A binder for this N-acetyltransferase domain-containing protein from Bacillales has to handle two kinds of chemistry at once. The site mixes acidic side chains and arginines, which need water or polar partners, with aromatic and aliphatic groups that are better off buried. How can a nanobody cover the greasy parts without stranding the charges?

The target sequence is: MIIEINNKNKSEAEQILEIQIPSYKVEAELIQFDRIPRLFDTIQDLQECDETFYGYYVEGNLAGFISYMSMDESINICRMVVHPDHFNKGIASALLNHVLTTQKHAKSFIVQTGTANQPAVNLYEKHGFIEHKQDEIAEGIFLTQLIKYSN

The starting nanobody is: QVQLQESGGGLVQAGGSLRLSCAASGSISSAYALGWYRQAPGKEREFVAGILRPGVTFYADSVKGRFTISRDNAKNTVYLQMNSLKPEDTAVYYCAVALRYSSSYSAYLPSAYDYWGQGTQVTVSS

Co-folded model of the target and the binder:
Amino acid sequence: MIIEINNKNKSEAEQILEIQIPSYKVEAELIQFDRIPRLFDTIQDLQECDETFYGYYVEGNLAGFISYMSMDESINICRMVVHPDHFNKGIASALLNHVLTTQKHAKSFIVQTGTANQPAVNLYEKHGFIEHKQDEIAEGIFLTQLIKYSN
Amino acid sequence: QVQLQESGGGLVQAGGSLRLSCAASGSISSAYALGWYRQAPGKEREFVAGILRPGVTFYADSVKGRFTISRDNAKNTVYLQMNSLKPEDTAVYYCAVALRYSSSYSAYLPSAYDYWGQGTQVTVSS
């Protein structure tokens, strides 16, 4: 079940962090880069951010979430998080589809992920995202930006 | 809305030190990230150092161990202490402020920064 999260509520922000940290640790291992900024978020950072959050719940527990923000005519996907215990259950696809279908009036959808995070790149490509550019953020460490244009 | 002014650049011998300052016209205590970038002639602007609101710092591999970013919220100022300078550090140095993040890696990306300073020249002679 996909439900909007009230990230300004302390208890809900704590639930976000509880799954965000393990998820980004997996990405850090995949890309061999351990200074991903989201690993250092605080409760205050979550409560004060301007992102919109949707959570996927399994038996009343938060299993994953997606966040986005509107930037001009585009939707920027800010976070895609699934707890490692819930990998390979279609949760990321369901969350992504929720944003894509509820925000159809956006001209494009933009996301960035570590280039070496192949599972994430594959997920976005399966949903019609196309690689747009890469940026080197550290020696040998690249980010891939992917864009999906609305039809 | 936020205006940034760098200072402290100049000419220095290799092995020397400089401290750059960036004064902001408004409070930076609520900014999600503060950063330093540099641009050598004919090259793209590149990340040098960043500091997040909780105080966590990030550095480009080429400057790690030699440069230190810091902030003083009471003075609305961000600093870059540059030690053991090399000729390859010669560039225009820019400070930048990100009021919010748009991705998990925003601190590393120049497109994520909302306000930029005018730049200060650092020249390291051999």
């Amino acid at each position: 079940m996909i439900i909007e999260i009230n990230n300004k509520n302390k208890s809900e922000a704590e639930q976000i962090l509880e799954i965000q940290i393990p998820s980004y640790k997996v990405e850090a291992e995949l890309i061999q880069f351990d200074r991903i900024p989201r690993l250092f978020d605080t409760i205050q950072d979550l409560q004060e951010c301007d992102e919109t959050f949707y959570g996927y719940y399994v038996e009343g527990n938060l299993a994953g979430f997606i966040s986005y923000m509107s930037m001009d005519e585009s939707i920027n996907i800010c976070r895609m998080v699934v707890h490692p215990d819930h990998f390979n259950k279609g949760i990321a696809s369901a969350l992504l589809n929720h944003v894509l279908t509820t925000q159809k009036h956006a001209k494009s959808f933009i996301v960035q992920t570590g280039t070496a995070n192949q599972p994430a790149v594959n997920l976005y490509e399966k949903h019609g995202f196309i690689e747009h550019k890469q940026d080197e953020i550290a020696e040998g460490i690249f980010l891939t930006q992917l864009i999906k244009y609305s039809n | 809305q936020v205006q940034l002014q760098e200072s402290g650049g100049g000419l220095v011998q290799a092995g020397g030190s400089l401290r750059l300052s960036c004064a902001a016209s408004g409070s930076i205590s609520s900014a999600y990230a503060l950063g330093w970038y540099r641009q050598a002639p004919g090259k793209e602007r590149e990340f040098v150092a960043g500091i997040l609101r909780p105080g966590v710092t990030f550095y480009a591999d080429s400057v790690k161990g030699r440069f230190t970013i810091s902030r003083d919220n009471a003075k609305n100022t961000v600093y870059l202490q540059m030690n053991s300078l090399k000729p390859e550090d010669t560039a225009v140095y820019y400070c930048a402020v990100a009021l919010r993040y748009s991705s998990s890696y925003s601190a590393y990306l120049p497109s994520a920064y909302d306000y930029w300073g005018q730049g200060t020249q650092v020249t390291v002679s051999s």

Residues are numbered sequentially along each chain, without an antibody scheme, and every mutation is in the binder. All structures and shifts in binding here are computed, with no measurement to confirm them.

Suppose we introduce Y108→F and L109→T in CDR3. Is binding predicted to drop? Yes, it is. F108 keeps the ring's packing but has no hydroxyl to bond with the backbone of target R35. Where leucine lies against target Q112, D135 and L143, the shorter threonine reaches only D135. Binder R53 also loses its salt bridges as contacts shift elsewhere, so the blame is hard to place.

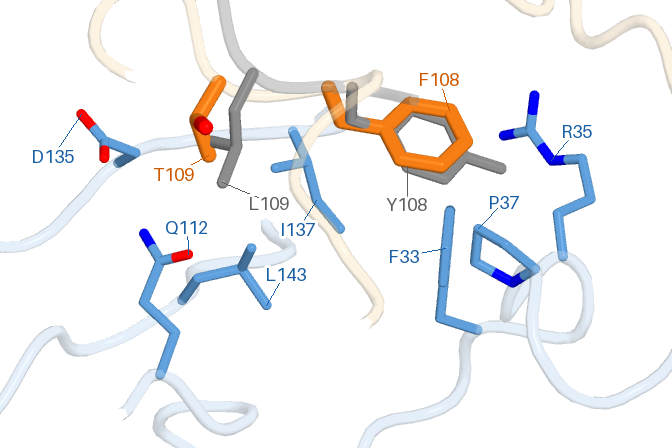
Y108→F and L109→T near target R35, D135 and L143, with old side chains gray, new ones orange and target residues blue. Each close-up shows one of several predicted models, with close polar atoms joined by dashes; a bond that most other predictions lack is treated as absent in the text.

What is the predicted effect of Y32→R in CDR1 with S104→Q in CDR3? Essentially none, so the starting design stays. R32 gives a previously idle position a salt bridge to target D45. Q104 trades serine's hydrogen bonds to target Y24 and the C78 backbone for one to E27. Gains and losses may cancel.

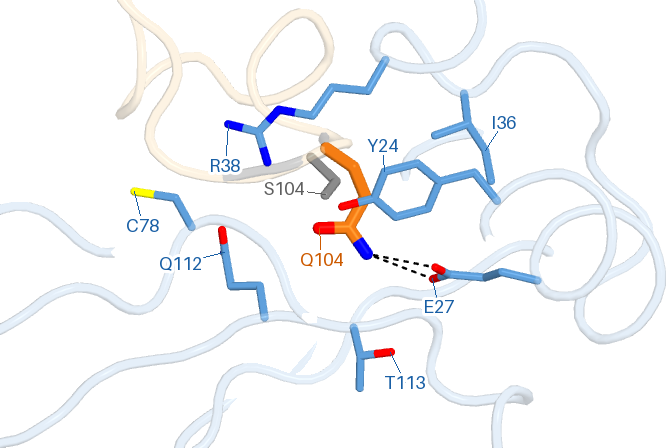
S104→Q among target Y24, E27, I36 and R38.

Do R100→Y and Y101→M in CDR3 damage binding? No, predicted binding is stable, though the pair is not kept. Y100 still rests on target M69 but gives up the salt bridge to D50. The flexible M101 stays against target R38, adding a backbone hydrogen bond there and contact with P37.

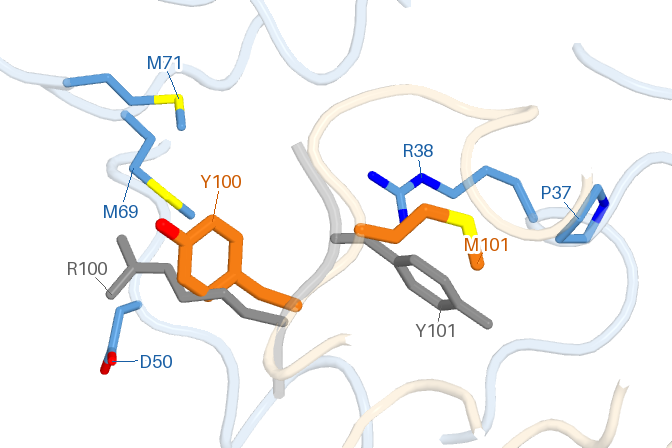
R100→Y and Y101→M with target P37, R38, D50 and M69.

If CDR3 takes S102→P and S104→A, is binding expected to fall? No, it is predicted to rise, and this variant becomes the best design so far. P102 replaces a backbone hydrogen bond to target N76 with packing against M71 and N76. A104 sheds serine's hydrogen bonds and nestles against target Y24 and R38. Proline may stiffen the loop, and alanine may be easier to bury than a hydroxyl, but their contributions can't be separated.

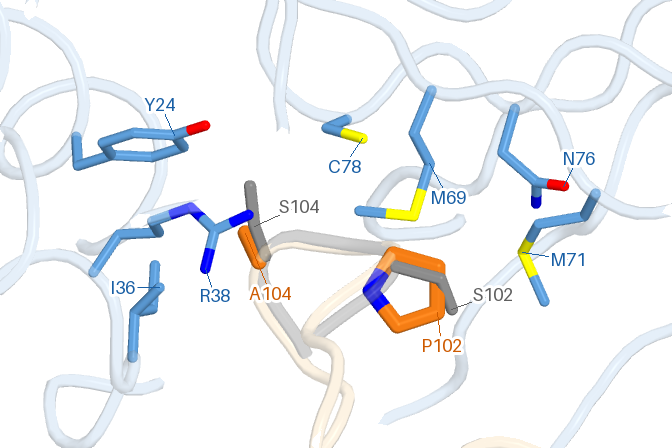
S102→P and S104→A beside target Y24, R38, M71 and N76.

How does binding respond to Y32→R with R100→Q? It is predicted to be unchanged, and neither is adopted. In the best design so far, Y32 touches target C49 and bonds to the E48 backbone. Arginine instead pairs with target D45, but comes near the like charge of R79. Q100 turns a glancing contact into a hydrogen bond with target D50, for no net benefit.

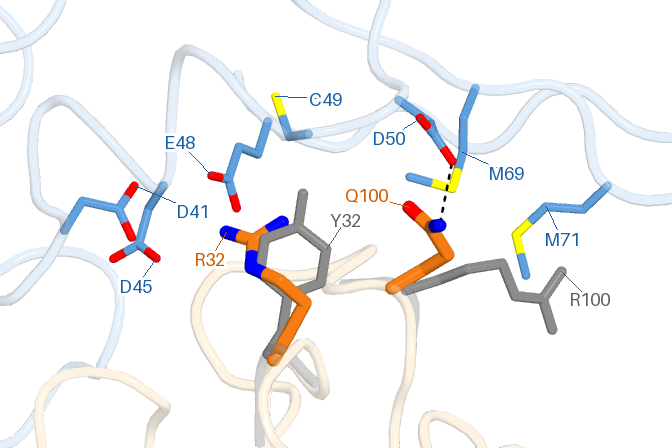
Y32→R and R100→Q near target D45, E48, D50 and M69.

Would P54→L and T57→S in CDR2 hurt? No, modelled binding holds steady, and the variant is set aside. Leucine settles against target T42, which proline only grazes. Position 57 bonds to target R35 through its backbone, which serine can do just as threonine does.

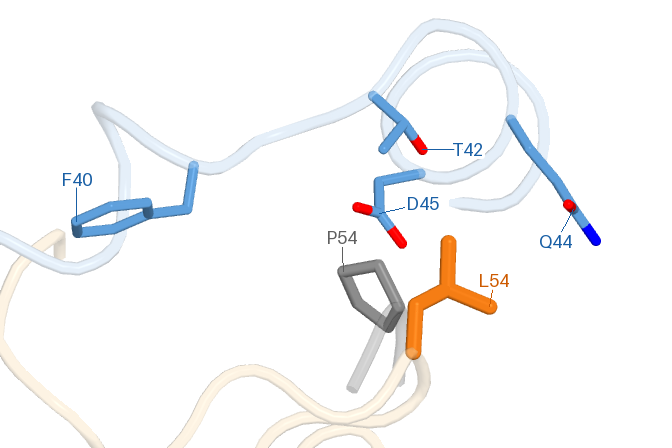
P54→L beside target F40, T42 and D45.

Assume P54→N is made alone. Does predicted binding weaken? No, it strengthens, and N54 joins the best design so far. Proline merely brushes target F40, T42 and D45, whereas asparagine hydrogen-bonds to the F40 backbone and the D45 side chain. An amide can donate hydrogen bonds, as neither proline nor leucine's side chain can, and this seems to outweigh the contacts lost by binder L52 and Y101.

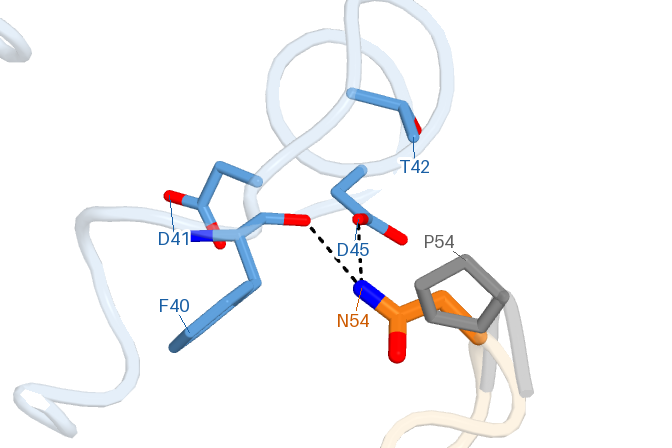
P54→N with target F40, D41, T42 and D45.

What does T57→E do? Predicted binding stays about the same, so threonine remains. The backbone hydrogen bond to target R35 survives, but the new carboxylate finds no salt bridge. This position appears to work mainly through its main chain.

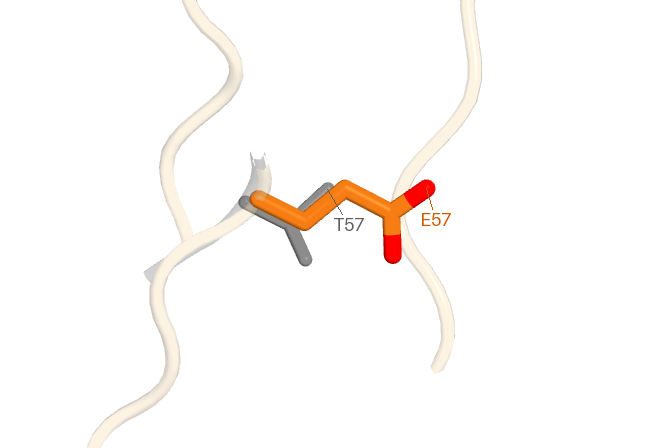
T57→E, with no target residue near enough to be drawn.

Are Y32→D and Y101→E harmful? No, computed binding is level, and both tyrosines stay. D32 loses tyrosine's hold on target E48, C49 and D50, understandably for an acid facing acids. E101 converts packing against target R38 into a salt bridge, and binder R100 pairs with target D50, which may compensate.

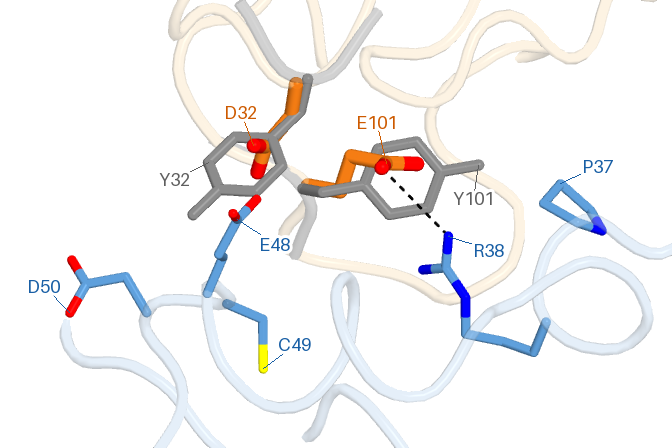
Y32→D and Y101→E near target R38, E48, C49 and D50.

Say CDR3 receives Y101→D and Y105→V. Is binding predicted to decline? No, it should stay level, and the best design so far stands. Valine loses tyrosine's hydrogen bond to target E27 and its contact with I31, but still meets the hydrophobic I36, I137 and L143. D101 forms a salt bridge with target R38, though close to the negative E51. One mutation could be masking the other's effect.

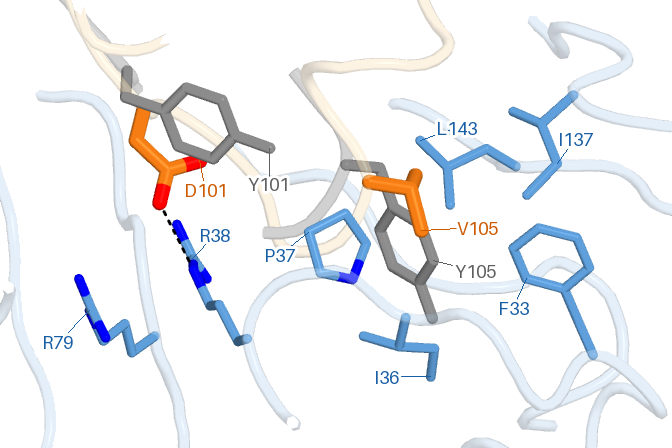
Y101→D and Y105→V with target I36, R38, I137 and L143.

What comes of P102→K with S103→R? Predicted binding is impaired. K102 keeps contact with target M71 and makes a backbone hydrogen bond to N76. R103 bonds to target N76 and leans on Q112, which serine only skims. These contacts don't explain the decline, though losing proline's rigidity or crowding two positive charges together might.

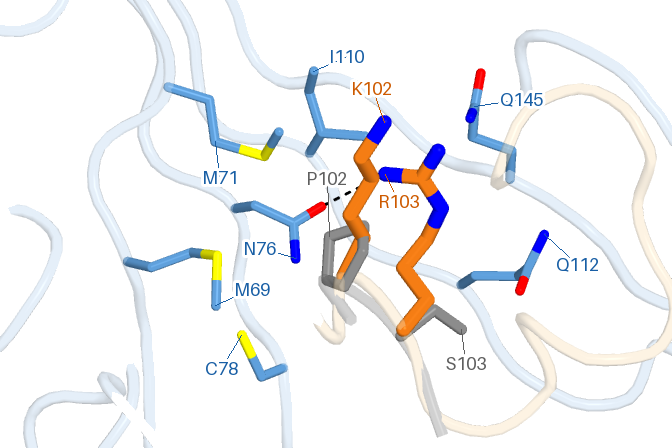
P102→K and S103→R beside target M71, N76 and Q112.

Does Y105→S damage binding? It does: predicted binding suffers. Tyrosine spans target E27, I31, I36, I137 and L143, while serine reaches only L143. Since the valine variant holds level without the E27 hydrogen bond, the missing nonpolar bulk is the likelier cause.

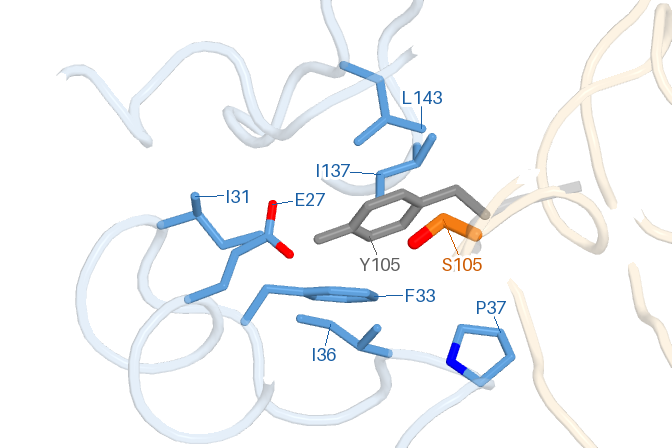
Y105→S among target E27, I31, I36, I137 and L143.

With Y32→R in CDR1 and A107→I in CDR3, should we expect weaker binding? No, the prediction is stronger binding, and both are carried forward. R32 retains only the hydrogen bond to the target's E48 backbone, dropping tyrosine's contacts with C49 and D50. I107 just reaches target P37, where alanine has no steady partner. So little contact hardly explains the gain, and although earlier variants with R32 show no benefit, nothing isolates I107.

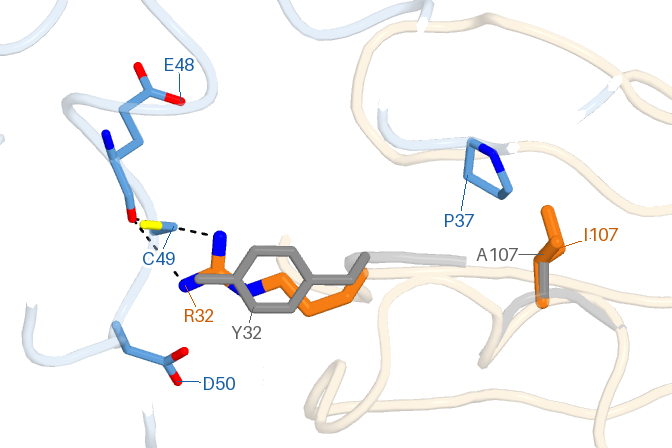
Y32→R and A107→I near target P37, E48, C49 and D50.

How do F58→L in CDR2 and Y108→M in CDR3 fare? Modelled binding weakens. F58 lies across target R35, P37 and F40, whereas leucine makes only faint contact. M108 keeps target F33 and I137 but loses P37 and the hydrogen bond to the R35 backbone. Broad, flat rings probably cover this target loop better, though either mutation could account for the loss.

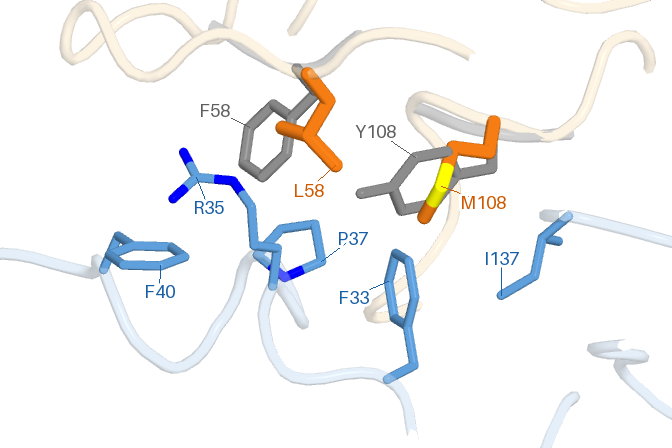
F58→L and Y108→M with target F33, R35, P37, F40 and I137.

Is R53→V in CDR2 detrimental? No, predicted binding is stable, and arginine is retained. R53 forms salt bridges in the starting design, but by now it only grazes target E48, and valine is similarly loose against D45. There is apparently little here to lose.

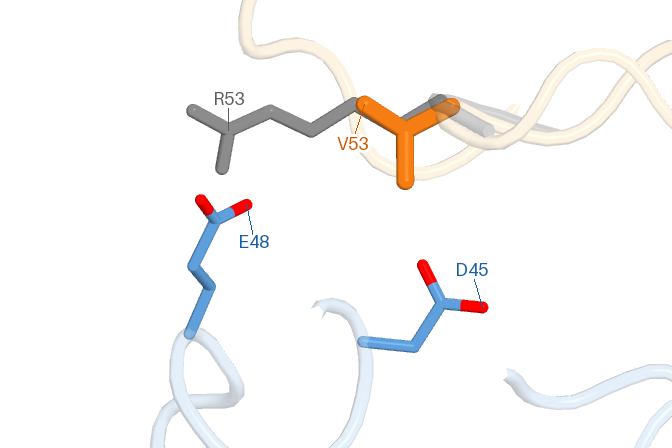
R53→V beside target D45 and E48.

Suppose R100→N and Y105→G go in together. Is binding predicted to drop? Yes, and sharply. N100 shifts from target M71 to M69. Glycine, with no side chain, gives up the E27 hydrogen bond and nearly all packing against the target's I31, I36, I137 and L143, and may also loosen the loop. The serine result points to position 105 as the main cause, though N100 may contribute.

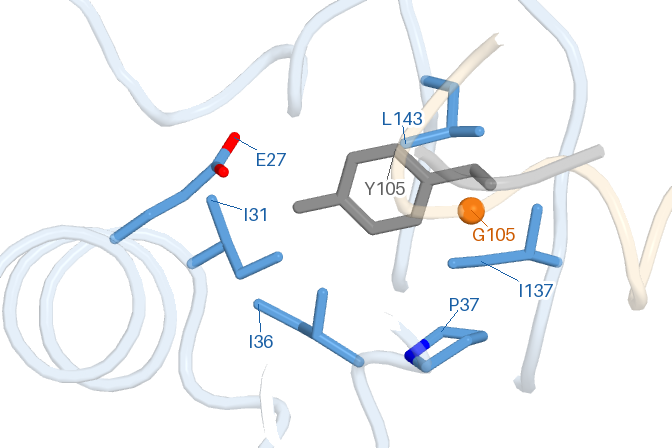
Y105→G among target E27, I31, I36, I137 and L143.

The best design overall carries Y32→R, P54→N, S102→P, S104→A and A107→I. It is predicted to bind far better than the starting nanobody, and its interface is modelled with confidence.

Its sequence is: QVQLQESGGGLVQAGGSLRLSCAASGSISSARALGWYRQAPGKEREFVAGILRNGVTFYADSVKGRFTISRDNAKNTVYLQMNSLKPEDTAVYYCAVALRYPSAYSIYLPSAYDYWGQGTQVTVSS

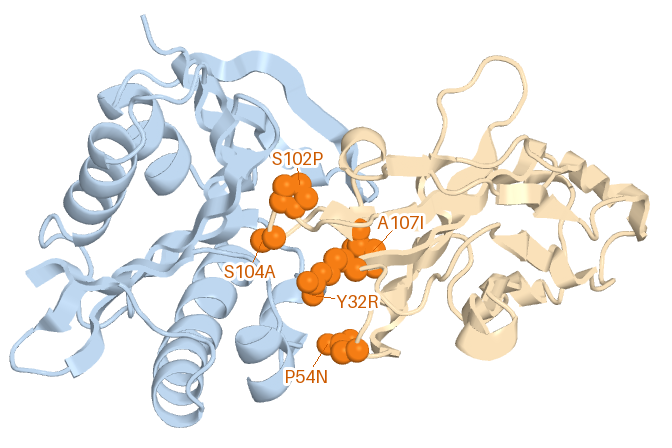
The final complex, with the target pale blue, the binder pale orange and the side chains that differ from the start as orange spheres.

The predictions favor a binder that covers the target's hydrophobic patches. Binder position 105 needs nonpolar bulk against target I36, I137 and L143, and tyrosine adds a hydrogen bond to E27. Paired mutations also support keeping the binder's aromatic F58 and Y108 over the target loop around R35 and P37, and binder L109 against target L143.

Around that core, the predictions favor asparagine at 54, bonding to target F40 and D45, and the compact pairing of proline at 102 with alanine at 104. Binder R32 and I107 help as a pair for unclear reasons, while positions 53, 57, 100 and 101 appear tolerant. The things to avoid are serine or glycine at 105, removing the rings at 58 and 108 together, and long positive side chains at both 102 and 103. Charged as this site is, the variants that add salt bridges bring no predicted gain.